The surface that the binder covers on this target is a pair of neighboring loops with greasy side chains at their center, flanked by helices that carry charged residues. The target is a YARHG domain-containing protein from Leptotrichia, and the sequence shown may be one domain of it. The binder is a nanobody, a single antibody domain that makes contact mostly through its CDR loops. Every structure and every outcome described here was computed; none was measured in a laboratory.

Target sequence: MNENSSSTTVNGSNDFNSNLDLNDLHKLINEVNSGDDSSLSNYIKADLRILRNMVFAEKGFRIQKAGLKEYFEQKSWYNPYIDNQNDISLNIKEKRFLKAVQKYEEN

Starting binder sequence: EVQLVESGGGLVQAGGSLRLFCAASGFTLDNQLVAWLRQAPGKRREWVALIRKDGSTKYADSVKDRFTISRDNAKNTVSLQMNSLKPEDTAIYFCARQGDSGNPLWGQGTQVTVSS

The predicted pose of the binder on its target:
Amino acid sequence: MNENSSSTTVNGSNDFNSNLDLNDLHKLINEVNSGDDSSLSNYIKADLRILRNMVFAEKGFRIQKAGLKEYFEQKSWYNPYIDNQNDISLNIKEKRFLKAVQKYEEN
Amino acid sequence: EVQLVESGGGLVQAGGSLRLFCAASGFTLDNQLVAWLRQAPGKRREWVALIRKDGSTKYADSVKDRFTISRDNAKNTVSLQMNSLKPEDTAIYFCARQGDSGNPLWGQGTQVTVSS
């Protein structure tokens, strides 16, 4: 990884963090589940949307939303086979993470 | 320890049939959504068919009316009946179940080769 995003200023007018990937997601899931979701404030809403959808994409959900579909189709780990979100089974850590992301995405 | 094991692959002539099996060990497939995917050489893994907890099924257009997915809870298996096979069906076939966290649980795959 690790080009730290040169747009780490509080999510001004910048587009997606073009390199968000599973390592970023898993790190953030672990941080939220250890009781600290504060780093989510460093992401613009577009990046938070990618992270939220990545939980589903990793689990095999077919992402159809324009822009997001193309983003995930470039990932070698993306192998979708579920087209109904109700068929996705989320564990407690994933549910807590999604709730935290929603909090920062709405503000 | 949980595993999925695919079997039933082999070499078959175009127009022939094969039946693949996906067997679970270390857990029950009962009431699990299970899918078959396949990977041809040099291609990404593509979805083929799924069977939901309620028994409803869905198929990729390329295999519709030729392939049938079914579940046998007593044997702890899901199977894929493949009829009217074409050379384009040549691939490694994988079964998958949703993982408890993140990535799905995959089997090692079984090779299907359709000749001529």

Numbering runs sequentially along each chain as shown, not by an antibody scheme. On the target, Y81 and I82 form the greasy center, with I88, S89, L90 and N91 in the next loop. Around them lie the acids E58, D83, D87 and E94 and the base K59. In the starting model, binder residues L33, A35, L37, W47 and P104 packed around target Y81. Binder R52 and K58 formed salt bridges with target D87 and D83, and CDR3 reached across the second loop. The starting design was the first reference.

## Trial 1: A35T

This swap was in CDR1, where the binder's A35 packed its small side chain against target Y81. The variant scored far below the reference, and its predicted affinity decreased sharply. The binder could no longer be placed with confidence, so there were no new contacts to interpret. Threonine is larger than alanine, and the likely problem was too little room beside the tyrosine ring. The reference stayed as it was.

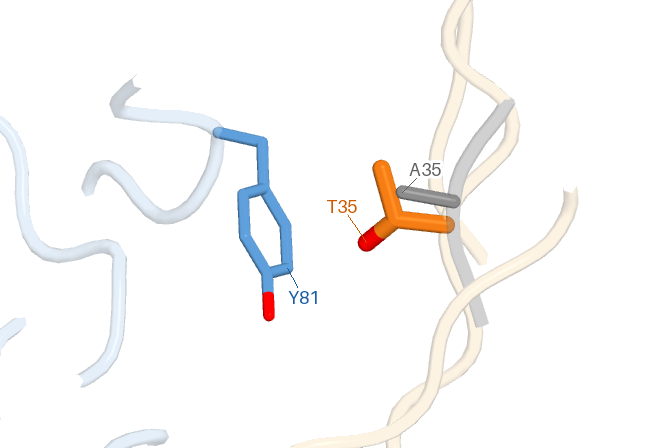
Close-up of A35T, with the old side chain in gray, the new one in orange and target residue Y81 in blue. Here and below, any dashes link polar atoms that lie close in one sampled model; the text counts only contacts that most of the models share.

## Trial 2: R52Y, G102Q, N103H

R52, in CDR2, packed on target D87 and formed a salt bridge with it. In CDR3, G102 made a backbone hydrogen bond to E94, while N103 came only lightly near E58. With all three swaps in place, the design scored far below the reference and lost a dependable predicted pose. Tyrosine carries no positive charge to pair with D87, which may have contributed, but the trial cannot divide the loss among the swaps. None was carried forward.

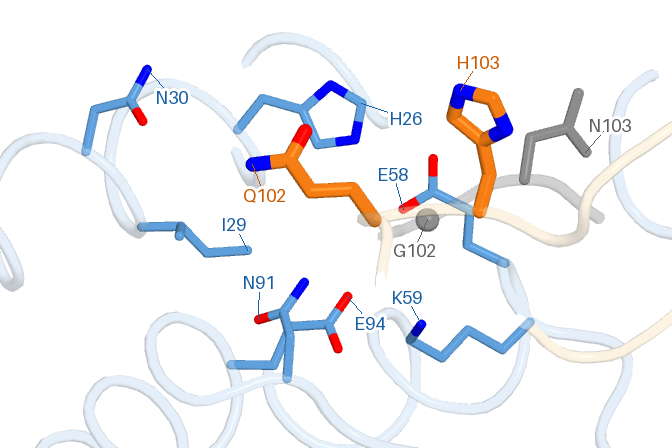
Close-up of G102Q and N103H, with target residues including E58, K59, N91 and E94.

## Trial 3: Q98H

Q98 sat in the middle of CDR3. It packed on target I82 and I88, and its side chain hydrogen-bonded to the backbone of D87 and S89. Changing it to histidine scored above the reference, and predicted affinity increased. H98 kept those contacts and added both packing on K59 and a hydrogen bond to its backbone. Nearby, N103 gained a hydrogen bond to K59 and P104 packed on K59, though D100 lost its backbone bond to N91. A plausible reason is that histidine is both aromatic and polar, which suits a spot that mixes greasy side chains with exposed backbone. H98 joined the reference.

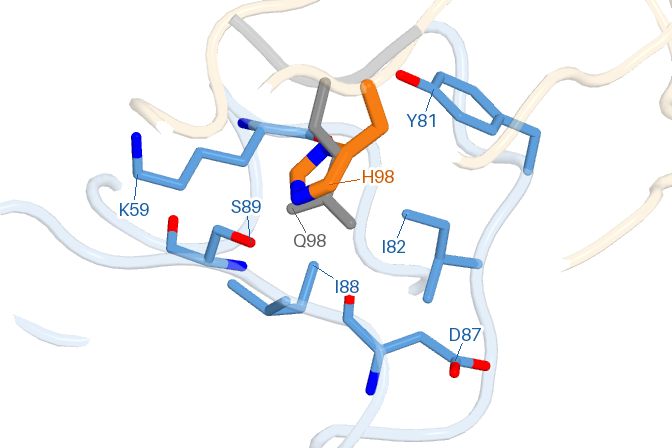
Close-up of Q98H, with target residues K59, Y81, I82, D87, I88 and S89.

## Trial 4: G99F, S101D, P104L

All three swaps were in CDR3. G99 lightly touched target S89, S101 made a backbone hydrogen bond to K59, and P104 packed on K59 and Y81. Together the swaps put the design far below the reference, with no reliable predicted placement. Phenylalanine is much bulkier than glycine and may have crowded the loop, but the three effects cannot be separated. The reference was unchanged.

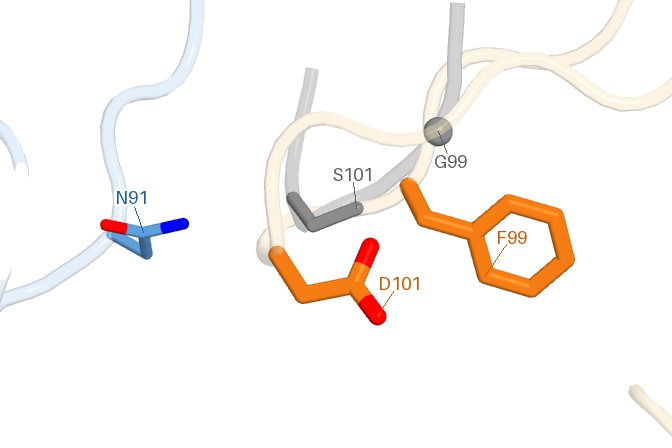
Close-up of G99F and S101D, with target residue N91.

## Trial 5: G102S

In the reference, G102 grazed target K59 and S89. Serine adds only a small polar side chain, yet the variant scored below the reference, a plain decrease in predicted affinity. S102 stayed close to K59 alone. H98 gained packing on S89 but lost its hydrogen bond to the backbone of K59. Even a small side chain may have been enough to disturb the neighboring histidine. G102 was kept.

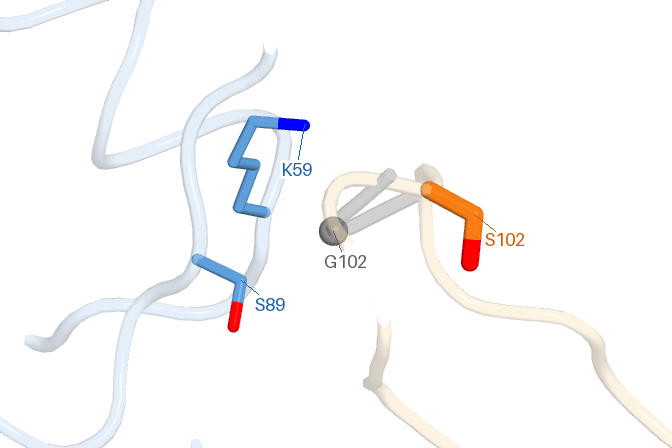
Close-up of G102S, with target residues K59 and S89.

## Trial 6: R97W

R97, near the start of CDR3, had only a light contact with target Y81. Replacing it with tryptophan dropped the design far below the reference. W97 found no lasting contact of its own. R44 gained a hydrogen bond to the backbone of K75, but L33 lost its packing on I82, H98 its bond to the backbone of S89, and N103 its bond to K59. The large aromatic side chain probably disturbed its surroundings without gaining anything from the target. R97 remained.

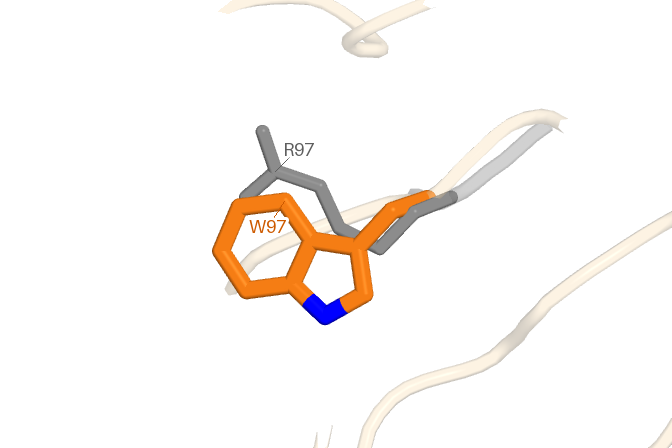
Close-up of R97W, where no target residue is close enough to be drawn.

## Trial 7: N103P

By this point N103, late in CDR3, held a hydrogen bond to target K59, which proline's side chain cannot replace. The variant nevertheless scored above the reference, with an increase in predicted affinity. P103 packed on E58 instead, and D100 formed backbone hydrogen bonds to K59 and N91. Those gains may have outweighed the lost polar contact. P103 was carried forward alongside H98.

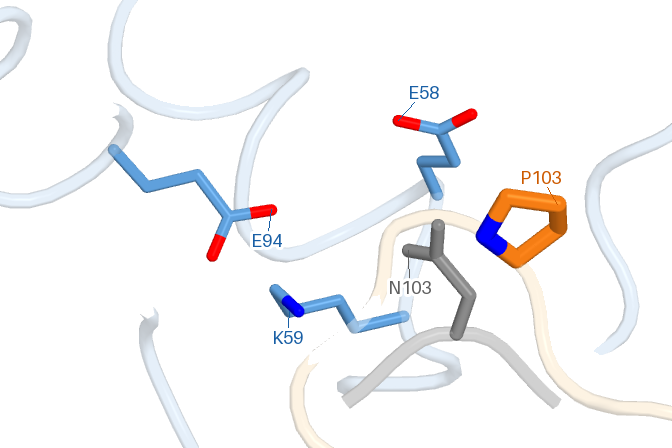
Close-up of N103P, with target residues E58, K59 and E94.

## Trial 8: D100S

D100 now touched the target through its backbone, with hydrogen bonds to K59 and N91. Exchanging its acidic side chain for serine left the design about level with the reference, with predicted affinity essentially unchanged. S100 kept both partners and added a backbone-to-backbone bond with N91, while G102 regained a backbone bond to E94. Since the bonds here came from the backbone, the change of side chain probably mattered little. D100 stayed in the reference.

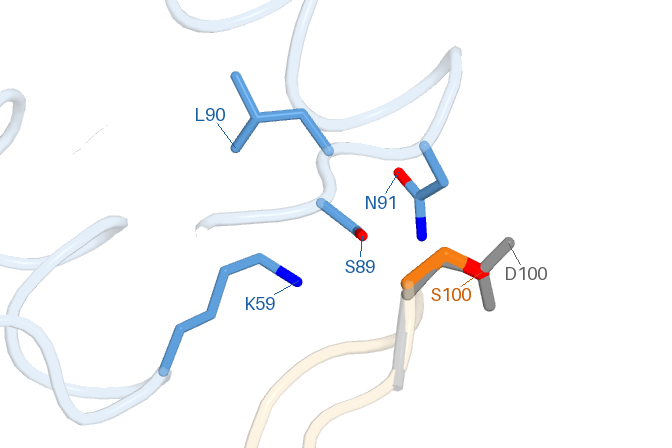
Close-up of D100S, with target residues K59, S89, L90 and N91.

## Trial 9: A35V

This trial returned to A35 and its packing on target Y81, this time with a larger side chain that was entirely nonpolar. The variant scored far below the reference and again had no trustworthy predicted pose. Threonine had failed here as well, so size, rather than polarity, is the likelier obstacle. A35 was retained.

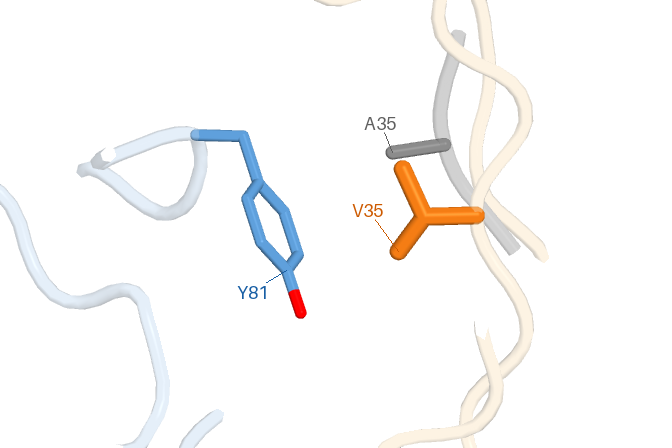
Close-up of A35V, with target residue Y81.

## Trial 10: H98M

H98 was packing on target K59, Y81, I82 and I88, with side-chain hydrogen bonds to the backbone of K59 and S89. Methionine is greasy and flexible, but it is neither aromatic nor a good hydrogen-bonding partner. The swap scored far below the reference, and the predicted complex lost its defined arrangement. Greasy character alone was probably not enough at this position. H98 stayed.

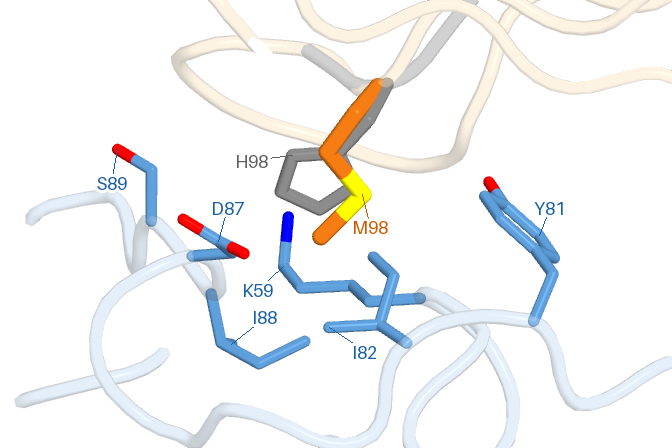
Close-up of H98M, with target residues K59, Y81, I82, D87, I88 and S89.

## Trial 11: P104R

P104, at the end of CDR3, packed on target K59 and Y81. Arginine in its place took the design far below the reference, with no confident placement. Arginine is larger than proline and brings a positive charge close to the positively charged K59, a poor match on both counts. P104 was kept.

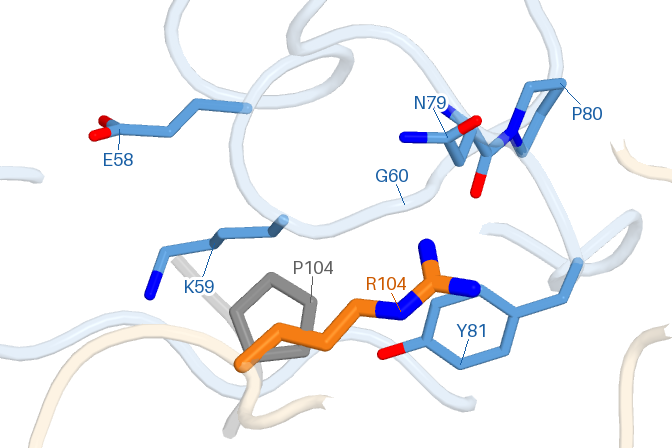
P104R laid onto the earlier design's pose, with target residues E58, K59, G60, N79, P80 and Y81.

## Trial 12: L33I, K58S, D100S

L33 in CDR1 packed on target Y81, I82 and D87, K58 in CDR2 formed a salt bridge with D83, and D100 made its backbone bonds to K59 and N91. The combination scored far below the reference. I33 packed on D87 only, and S58 had no steady contact, so the salt bridge was gone. S100 kept its backbone bonds, and G102 gained one to K59. D100S alone had been neutral, so the drop more likely came from L33I, K58S or both. None was adopted.

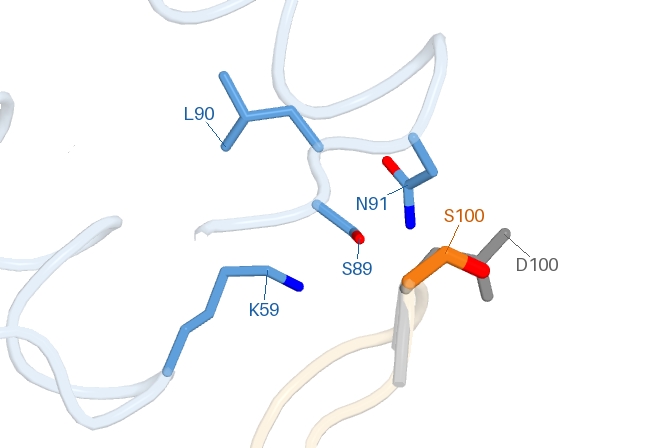
Close-up of D100S within this combination, with target residues K59, S89, L90 and N91.

## Trial 13: H98K, D100S, P103N

Here H98, with its packing and side-chain bonds, became lysine. D100, bonded through its backbone to target K59 and N91, became serine, and P103, which packed on E58, went back to asparagine. Predicted affinity decreased greatly, leaving the variant far below the reference and without a dependable pose. Lysine lacks histidine's aromatic ring and adds charge near K59, which may have hurt, though P103N could have contributed too. The reference did not change.

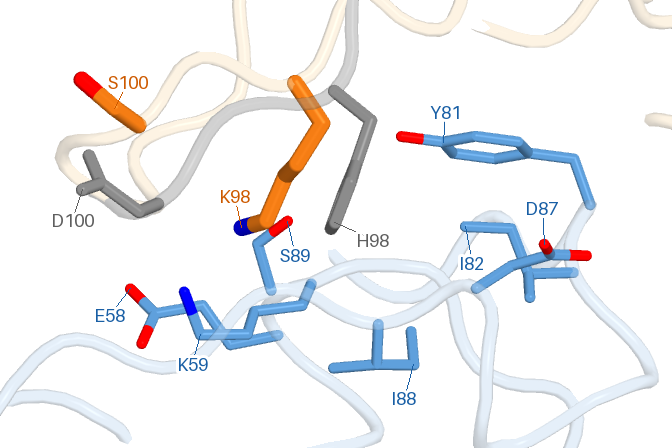
H98K and D100S laid onto the earlier design's pose, with target residues including K59, Y81, I82, D87, I88 and S89.

## Trial 14: K53P, D100S, S101G

K53 in CDR2 only skimmed target S89. D100 held backbone bonds to K59 and N91, and S101 held one to K59. With all three swapped, the design scored above the reference. P53 made no steady contact, and S100 and G101 settled into light contacts along K59 and the S89 to N91 loop. G102 now made backbone hydrogen bonds to both K59 and E94, which may have helped. D100S had been neutral alone, so the gain probably needed K53P, S101G or the combination. P53, S100 and G101 entered the reference.

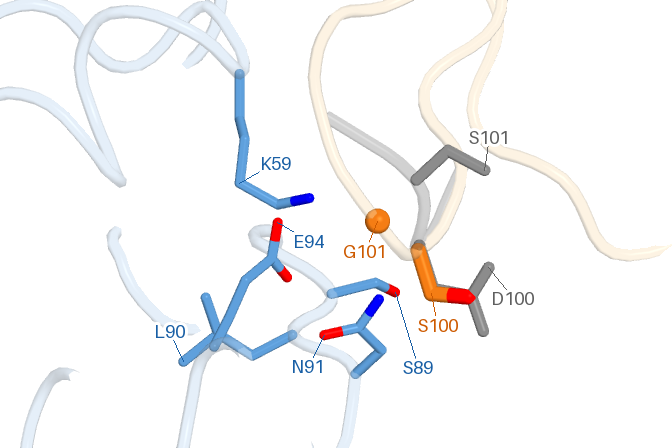
Close-up of D100S and S101G, with target residues K59, S89, L90, N91 and E94.

## Trial 15: S100D

This swap restored the original aspartate at position 100, now beside G101. In the reference, S100 lightly touched target K59, S89, L90 and N91. The variant scored below the reference. D100 made a backbone-to-backbone bond with N91, but the contacts do not clearly explain the decrease, particularly as the two residues had been level earlier. S100 was kept.

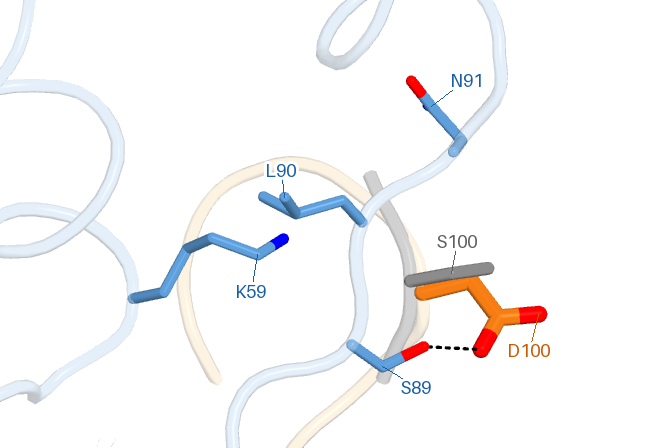
Close-up of S100D, with target residues K59, S89, L90 and N91.

## Trial 16: G99D, S100T, G102H

G99 lightly touched target K59 and S89, S100 skimmed K59 and the nearby loop, and G102 held its backbone bonds to K59 and E94. The triple swap scored far below the reference, even though its contacts looked richer. D99 bonded to K59 through its backbone, T100 did so to K59 and N91, and H102 packed on E58 and E94 and hydrogen-bonded to E94. These contacts do not account for the loss; side chains in place of two glycines may have strained the loop. The reference stood.

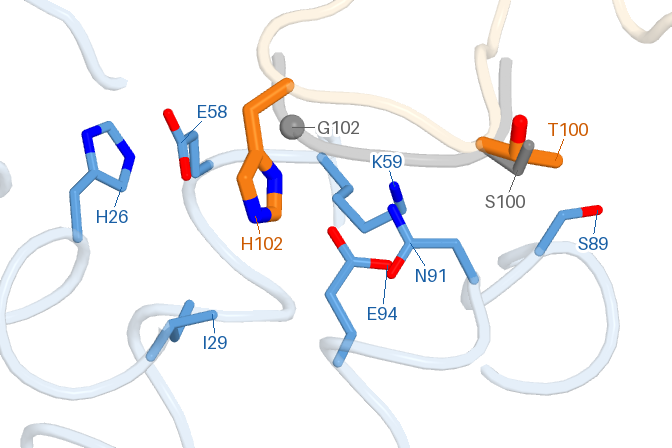
Close-up of S100T and G102H, with target residues including E58, K59, S89, N91 and E94.

## The final design and what this target wants

The best design overall was the reference set in trial 14. It carries K53P, Q98H, D100S, S101G and N103P, and it scored far above the starting design.

Final binder sequence: EVQLVESGGGLVQAGGSLRLFCAASGFTLDNQLVAWLRQAPGKRREWVALIRPDGSTKYADSVKDRFTISRDNAKNTVSLQMNSLKPEDTAIYFCARHGSGGPPLWGQGTQVTVSS

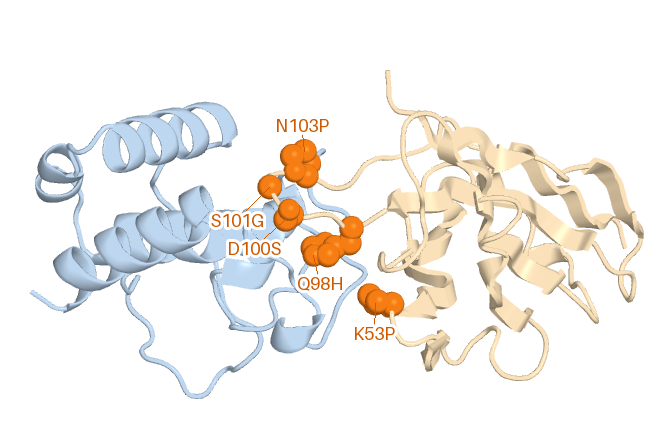
The whole final complex, with the target in pale blue, the binder in pale orange and the side chains that differ from the start as orange spheres.

The predictions favor a binder that closes snugly around target Y81 and I82. Position 35 needs to stay as small as alanine, since both larger residues failed there. Position 98 carries much of the interface and favors histidine, which packs on the greasy center and hydrogen-bonds to exposed backbone. Glutamine was weaker and methionine much worse, while lysine failed only in company.

Proline suits position 104, against K59 and Y81. Arginine failed there alone, and leucine failed within a combination. Proline at 103 was also favored over asparagine. Position 102 is best left as glycine, because serine lowered the score and larger residues appeared only in losing combinations. The predictions also warn against tryptophan at 97. Serine at 100 looks preferable once G101 and P53 are present, though it was neutral before them.

R52 and K58 supply positive charge opposite D87 and D83, and L33 packs on the greasy center. Keeping all three is sensible, but they were changed only alongside other residues, so their individual worth remains unproven. Above all, added contacts were no guarantee of a better score: near this surface, bulk in the tight parts of CDR1 and CDR3 is the main thing to avoid.